Student: An arginine at the rim of a hydrophobic patch marks this site on the core-binding domain of tyrosine recombinase XerC, from Pelotomaculum thermopropionicum.

The target sequence is: MYVHIDNFLVYLRVEKNASPRTTESYQKDLFHGLDYFASRLGKEDHAIVPSDIDHRIFRHYLAHMQKQGLARATMARRLAAWRSFYRYLY

The starting 88-residue minibinder is: MNFKEGLKKLKEIADELLEKTENEKIRKSLEVIKELAEEESKEALEKGYDYIMDIFEVLTESEDLSREIQEIADDLIELFVEVARLEE

Predicted complex (target, then binder):
């Protein structure tokens, strides 16, 4: 998964002309999700592949963040970062 | 895409979703998001995160939404966050 995330961050800077601040925000949001998904799936971060993460696990991620009491803006940014990443992959 | 172009696209996707969904919570959230986009400021648009989360909650809890509505709503949410990150 790390290589795919790195490639996406390069894509954001080069093709989408995103600022360094924007790419850093995407990176943080993606890594927060990756930690959750790895724990949920019982896999190490490096063993996670794109097909492991589907619509159902995203719904579980939302519920997880709600239980943590995160601000709605933070939850929305994290979920949207992962959706944007998956649109890039496919 | 610059900020103003992003706001225009956001309003267009919001209108597309309004034409297709009867879910009142989603519809109310979309109307507020459109009003915020009309203000053409990042400060105004950031208030829209609350309404984006309302849409997320409906997508998570509702079994009645068609796949088409879910996909357009996902596209709107992604675009909203992208536009909110752009510089004015």
């Amino acid at each position: 998964m790390y290589v795919h995330i790195d490639n996406f961050l390069v894509y954001l800077r080069v093709e989408k002309n995103a600022s360094p601040r924007t790419t850093e925000s995407y990176q943080k949001d993606l890594f927060h999700g990756l930690d959750y998904f790895a724990s949920r799936l019982g896999k190490e971060d490096h063993a996670i592949v794109p097909s492991d993460i589907d619509h159902r696990i995203f719904r579980h991620y939302l519920a997880h963040m709600q239980k943590q009491g995160l601000a709605r803006a933070t939850m929305a940014r994290r979920l949207a970062a992962w959706r944007s990443f998956y649109r890039y992959l496919y | 895409m610059n900020f103003k172009e992003g706001l225009k696209k956001l309003k267009e996707i919001a209108d597309e979703l309004l034409e297709k969904t009867e879910n009142e919570k989603i519809r109310k959230s979309l109307e507020v998001i459109k009003e915020l986009a009309e203000e053409e400021s990042k400060e105004a648009l950031e208030k829209g995160y609350d309404y984006i989360m309302d849409i997320f909650e409906v997508l998570t809890e509702s079994e009645d939404l068609s796949r088409e509505i879910q996909e357009i709503a996902d596209d709107l949410i992604e675009l909203f966050v992208e536009v909110a990150r752009l510089e004015e």

Tutor: That is target Arg83, near Phe58 and Leu79. Every structure and outcome we discuss is computed, not measured. Mutations are always in the binder, and each mutant is built on the running best and compared with it.

Student: Take Phe56 to Tyr, Gln70 to Tyr and Asp74 to Leu. Phe56 rests on target Leu79, Gln70 has no steady partner, and Asp74 salt-bridges target Arg83. Is this mutant predicted to hold on any differently?

Tutor: Yes, far better, and it becomes the running best. The pose shifts, and Leu74 nestles against target Phe58, Leu79 and Arg83. Tyr56 meets target Leu62, Met75 and Leu79, hydrogen-bonding to the Leu62 backbone, while Tyr70 only grazes the surface. Covering the hydrophobic patch plausibly helps, though no single mutation can take the credit.

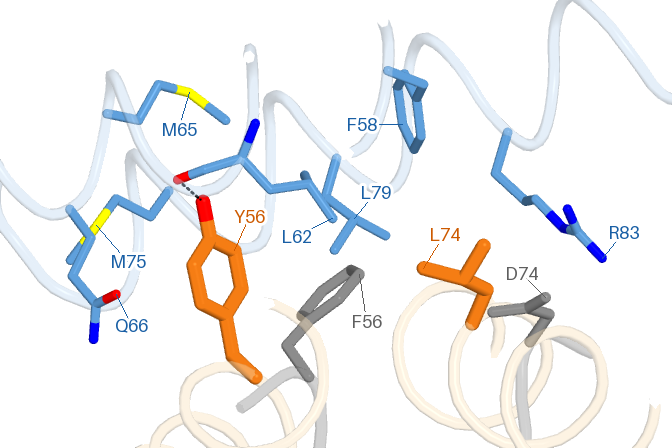
Phe56 to Tyr and Asp74 to Leu, with old side chains gray, new ones orange, and target residues including Phe58, Leu62, Leu79 and Arg83 blue. Throughout, dashed lines are the polar contacts of just the one model drawn; the text counts only contacts that most of the models share.

Student: Binder Arg67, on helix 4, lies against target His55 and hydrogen-bonds to it. What does Arg67 to Glu do to predicted affinity?

Tutor: It lowers it. Glu67 scarcely reaches His55, so the shorter side chain probably gives up a useful contact.

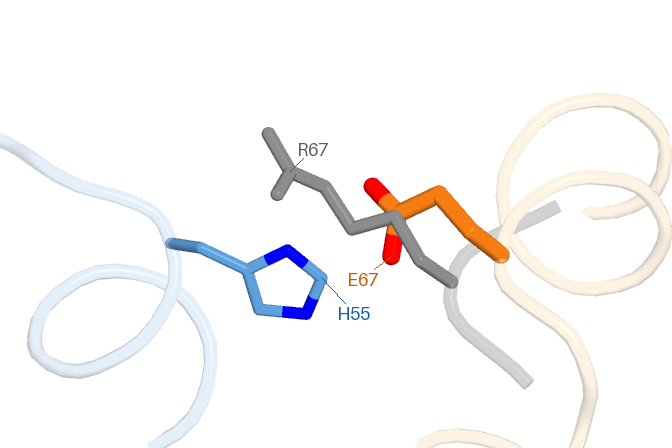
Arg67 to Glu beside target His55.

Student: Suppose Arg67 to Glu comes with Val32 to Ile, away from the interface, and Leu74 to Glu, over target Phe58, Leu79 and Arg83. Would the modelled complex be more or less stable?

Tutor: Much less stable. Glu74 salt-bridges target Arg83 but leaves Phe58 and Leu79, the pose shifts, and neither Ile32 nor Glu67 makes steady contact. The bridge seems a poor trade for hydrophobic packing, although Glu67 is already unfavorable alone.

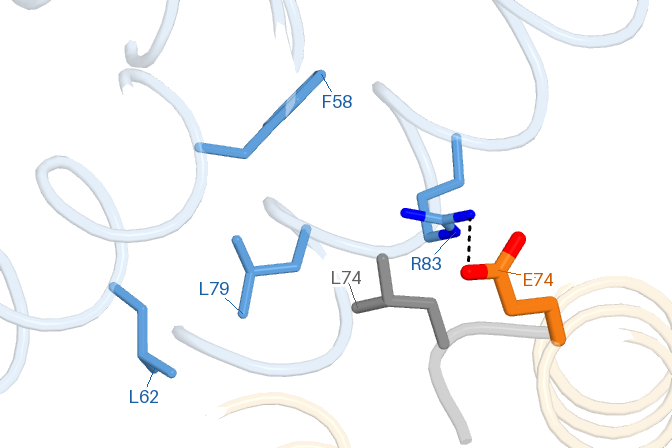
Leu74 to Glu among target Phe58, Leu62, Leu79 and Arg83.

Student: Binder Glu78 touches target Ala80 and Arg83, hydrogen-bonds to Ser84 and pairs with Arg87. Would Glu78 to Asp be expected to bind weaker than the running best, or stronger?

Tutor: Weaker, most likely. Asp78 bridges both target arginines but loses Ala80 and Ser84, and the binder shifts. Reach may matter more here than negative charge.

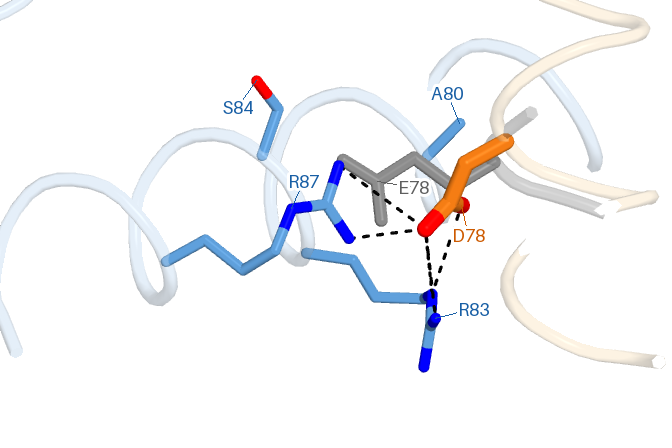
Glu78 to Asp near target Ala80, Arg83, Ser84 and Arg87.

Student: Binder Asp75 forms salt bridges with target Arg83 and Arg87. Briefly: Asp75 to Leu and predicted binding?

Tutor: It impairs it severely. Leu75 leans on target Arg87, but both bridges disappear. This spot apparently needs a countercharge, which leucine cannot supply.

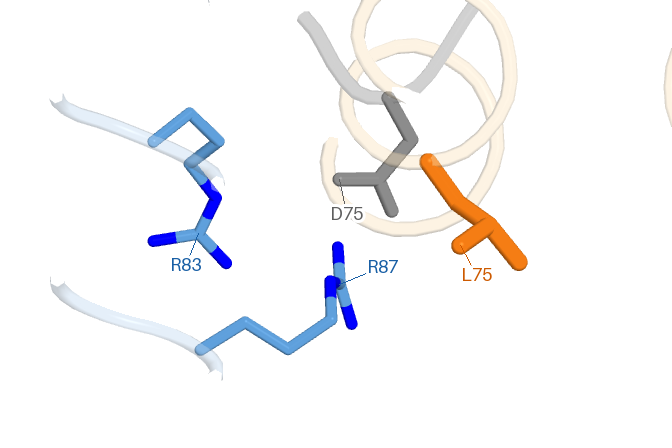
Asp75 to Leu facing target Arg83 and Arg87.

Student: Consider Glu39 to Lys, off the interface on helix 2, with Glu78 to Lys, replacing the acid that bonds to target Ser84 and Arg87. Is that a stronger binder in the predictions?

Tutor: Yes, stronger, and both mutations enter the running best. Lys78 lies along target Arg83, Ser84 and Arg87, while Lys39 has no steady contact. Elsewhere, binder Met53 gains packing and binder Asp54 pairs with target Arg72. Lysine's long stem may suit this surface despite the nearby positive charges, but the two mutations' effects cannot be separated.

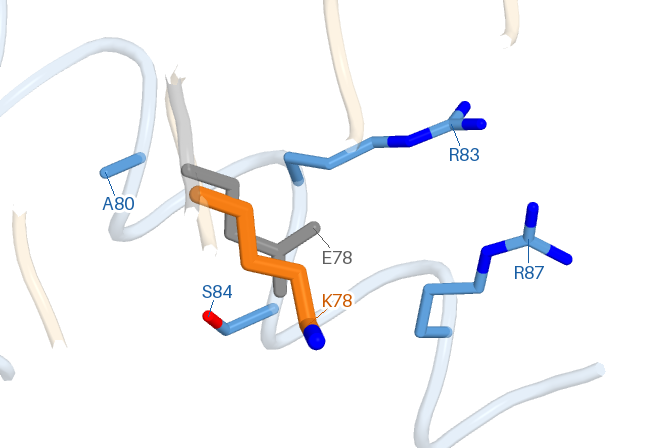
Glu78 to Lys near target Ala80, Arg83, Ser84 and Arg87.

Student: Binder Glu71 engages target Arg83 through a salt bridge and a backbone hydrogen bond. With Glu71 to Gln, does the predicted hold change?

Tutor: Yes, it loses hold badly, and no reliable binding arrangement emerges. Glutamine is similar in size but neutral, which points to the charge as the important feature.

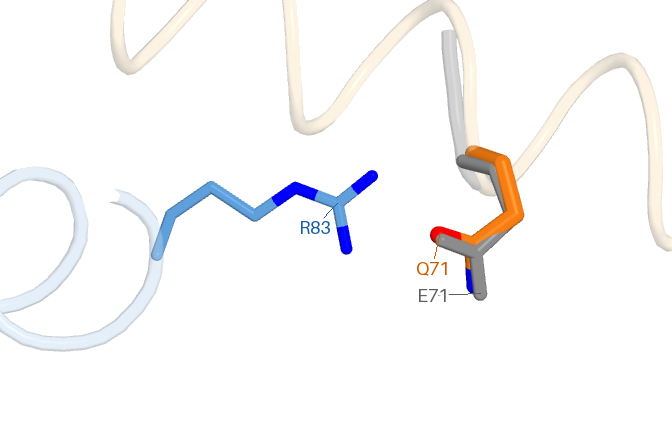
Glu71 to Gln, laid onto the earlier pose beside target Arg83.

Student: Binder Arg67 touches target His55, and binder Tyr70 touches target Arg59. Binder Arg85 hydrogen-bonds to target Ser25 and Tyr26 and pairs with Asp29. What do Arg67 to Lys, Tyr70 to Glu and Arg85 to Phe together do to computed affinity?

Tutor: They lower it sharply, leaving the binder's placement uncertain. Phenylalanine cannot reproduce the polar bonds of Arg85, though either other mutation could contribute.

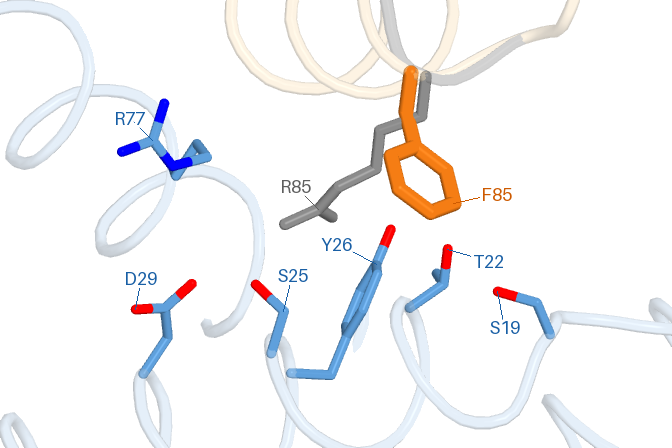
Arg85 to Phe, overlaid on the earlier pose near target Ser25, Tyr26, Asp29 and Arg77.

Student: Binder Met53, on helix 3, sits against target Arg72, Met75, Ala76 and Leu79. With Met53 to Arg, would the predicted complex be more or less stable?

Tutor: Far less stable, with no trustworthy pose. The likely trouble is a positive charge pushed onto a largely nonpolar surface, right beside target Arg72.

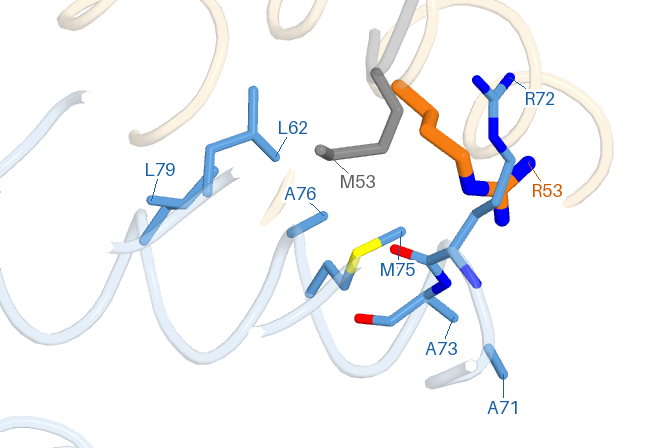
Met53 to Arg, placed on the earlier pose among target Arg72, Met75, Ala76 and Leu79.

Student: Now Asp54 to Asn, Glu63 to His and Asp75 to Lys. Asp54 pairs with target Arg72, Glu63 brushes target Arg59 from a loop, and Asp75 bridges target Arg83 and Arg87. Should we expect weaker binding or stronger?

Tutor: Much weaker, most likely, and the new contacts cannot be read with confidence. Removing acids that face arginines, and turning one positive, probably replaces attraction with repulsion.

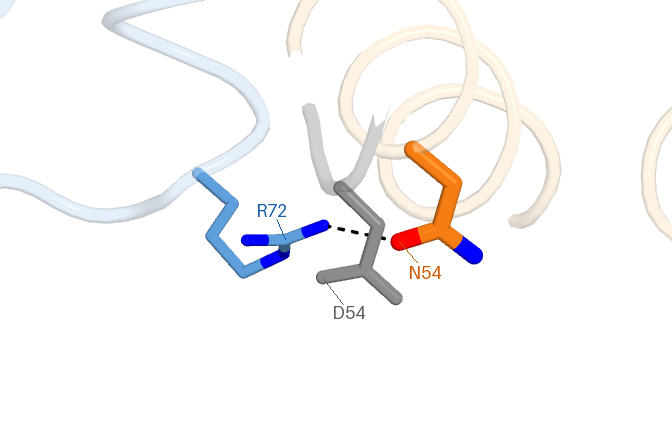
Asp54 to Asn beside target Arg72.

Student: Binder Met53 covers target Met75 and its neighbors, and binder Arg85 bonds to target Ser25, Tyr26 and Asp29. In short: Met53 to Pro plus Arg85 to Trp, and modelled binding?

Tutor: They impair it greatly, and no dependable pose remains. Proline may disturb helix 3, and tryptophan is bulky and uncharged, so either could be responsible.

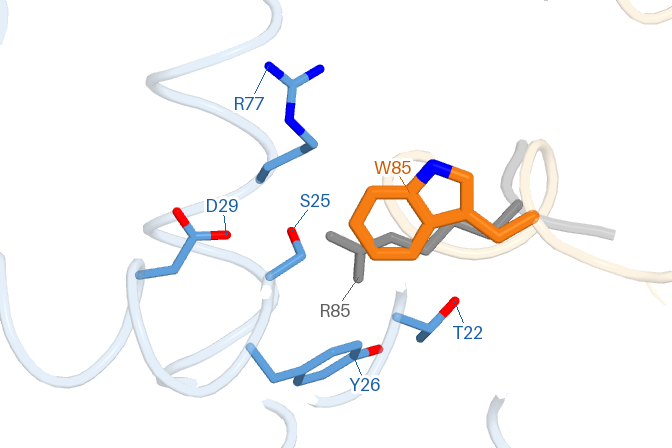
Arg85 to Trp, superimposed on the earlier pose near target Ser25, Tyr26 and Asp29.

Student: Take Leu59 to Val, Glu71 to Phe and Lys78 to Asp. Leu59 has no steady partner, Glu71 pairs with target Arg83, and Lys78 lines target Arg83, Ser84 and Arg87. Is this mutant predicted to be stronger?

Tutor: No, far weaker. Val59 and Phe71 make no lasting contact, while Asp78 bridges target Arg83 and Arg87 but leaves Ser84. That fits the earlier costs of neutralizing binder position 71 and shortening 78, without showing which dominates.

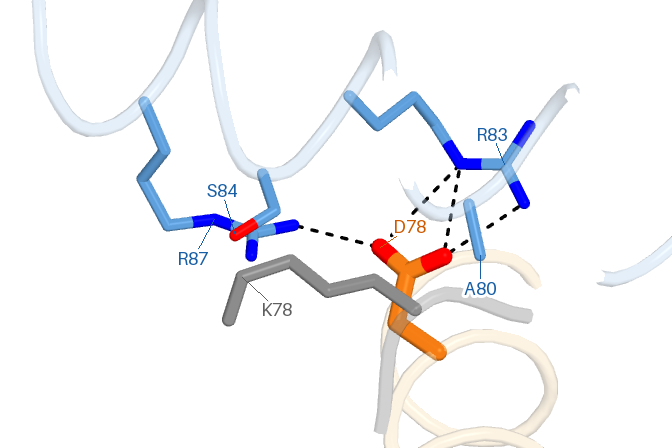
Lys78 to Asp near target Ala80, Arg83, Ser84 and Arg87.

Student: Binder Tyr56 now rests on target Leu62 and Leu79. If we swap in Tyr56 to Phe, does the modelled binder hold on differently?

Tutor: Yes, it holds on better, and this becomes the running best. Phe56 keeps both partners and adds target Met65, Gln66 and Met75. Tyr56 has already lost its hydrogen bond by this stage, so a ring without the hydroxyl probably settles more easily into this mostly nonpolar pocket. This restores the starting residue: a favorable group of mutations can include one worth undoing later.

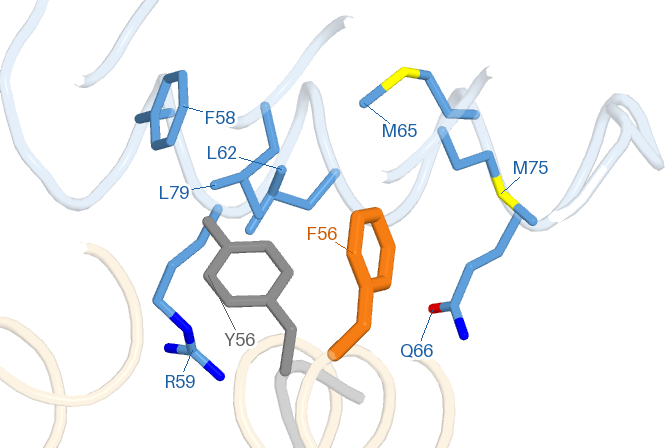
Tyr56 to Phe among target Leu62, Met65, Gln66, Met75 and Leu79.

Student: Binder Leu74 still contacts target Phe58, Leu79 and Arg83. What does Leu74 to Glu alone do to expected affinity?

Tutor: It lowers it steeply, with no convincing pose. As a lone mutation, it suggests that this position needs hydrophobic packing even with an arginine within reach.

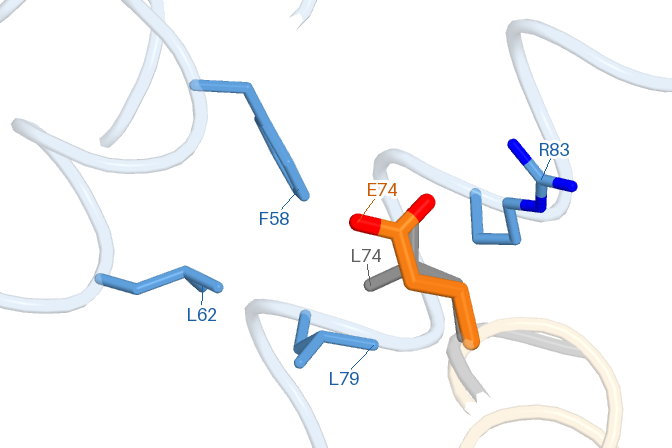
Leu74 to Glu, laid onto the earlier pose near target Phe58, Leu79 and Arg83.

Student: Consider Glu63 to Asp, Tyr70 to Arg and Glu82 to Phe. Glu63 skims target Arg59, Tyr70 lies against target His55 and Arg59, and Glu82 hydrogen-bonds to target Ser84. Is the computed complex more or less stable?

Tutor: Less stable. Phe82 finds target Lys16 and Tyr26, but Asp63 and Arg70 have no steady partners. The pose shifts, and binder Phe56 loses target Leu62, Met65 and Gln66, which may outweigh the new packing.

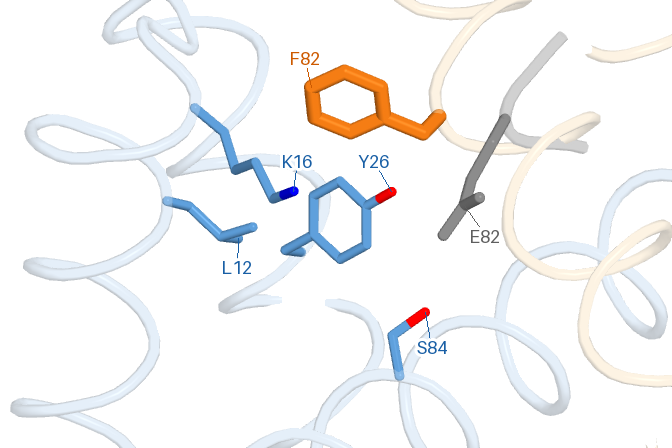
Glu82 to Phe near target Lys16, Tyr26 and Ser84.

Student: Glu71 to Asn changes a salt-bridge partner of target Arg83, and Leu74 to Phe changes the residue over target Phe58 and Leu79. Together, is predicted binding weaker or stronger?

Tutor: Far weaker, most likely, and the binder cannot be placed reliably. Losing the charge could suffice, as with Gln71, so the ring's share is unclear.

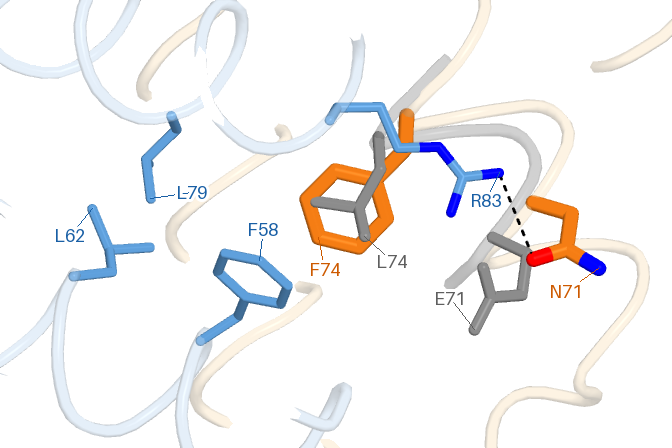
Leu74 to Phe and Glu71 to Asn near target Phe58, Leu79 and Arg83.

Student: Binder Leu74 covers that same patch, and binder Lys78 touches target Ala80, Arg83 and Ser84. Briefly: Leu74 to Phe with Lys78 to Arg, and predicted binding?

Tutor: They impair it heavily. Phe74 retains only target Arg83, while Arg78 lies along target Arg83, Ser84 and Arg87, with its charge close to that of Arg87. An ill-fitting ring, repulsion or both could explain it.

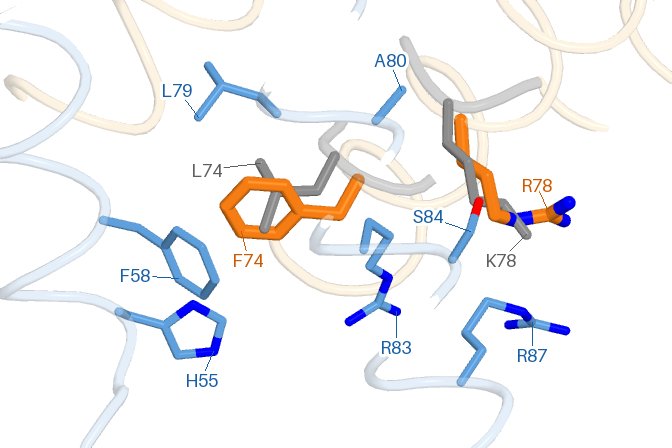
Lys78 to Arg and Leu74 to Phe near target Phe58, Leu79, Arg83 and Arg87.

Student: Which design comes out best overall?

Tutor: The one carrying Glu39 to Lys, Gln70 to Tyr, Asp74 to Leu and Glu78 to Lys, with Phe56 restored. It is predicted to bind far better than the start, with a confidently modelled interface.

Its sequence is: MNFKEGLKKLKEIADELLEKTENEKIRKSLEVIKELAEKESKEALEKGYDYIMDIFEVLTESEDLSREIYEIALDLIKLFVEVARLEE

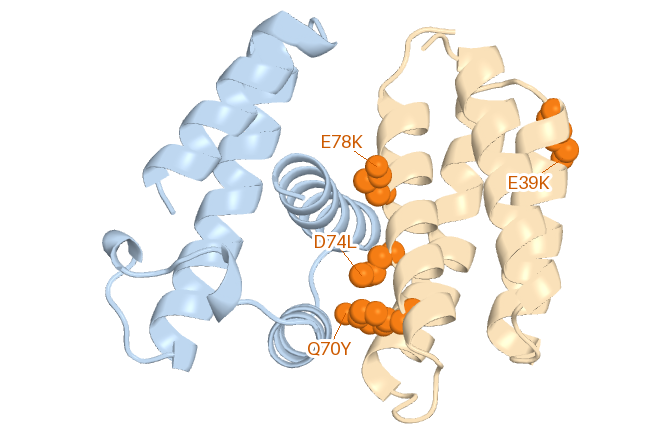
The final complex, with the target pale blue, the binder pale orange and side chains that differ from the start as orange spheres.

Student: So what does this target want from a binder?

Tutor: The predictions favor a hydrophobic center on binder helices 3 and 4. Met53, Phe56 and Leu74 cover the target's Phe58, Leu62, Met75 and Leu79. Beside them, they favor acids at binder positions 71 and 75, both pairing with target Arg83 and the latter also with Arg87.

Binder position 78 seems to suit a long side chain that reaches target Ser84, with lysine in the best design. At the edges, binder Arg67 is favored against target His55. Binder Tyr70 and Arg85 also look worth keeping, though their replacements come only alongside other mutations.

The predictions argue against arginine at binder position 53, glutamate at 67 or 74, aspartate at 78, and neutralizing 71 or 75. Less certainly, they disfavor an aromatic ring at 74. Acids appear most useful where they meet the target's arginines without displacing hydrophobic packing.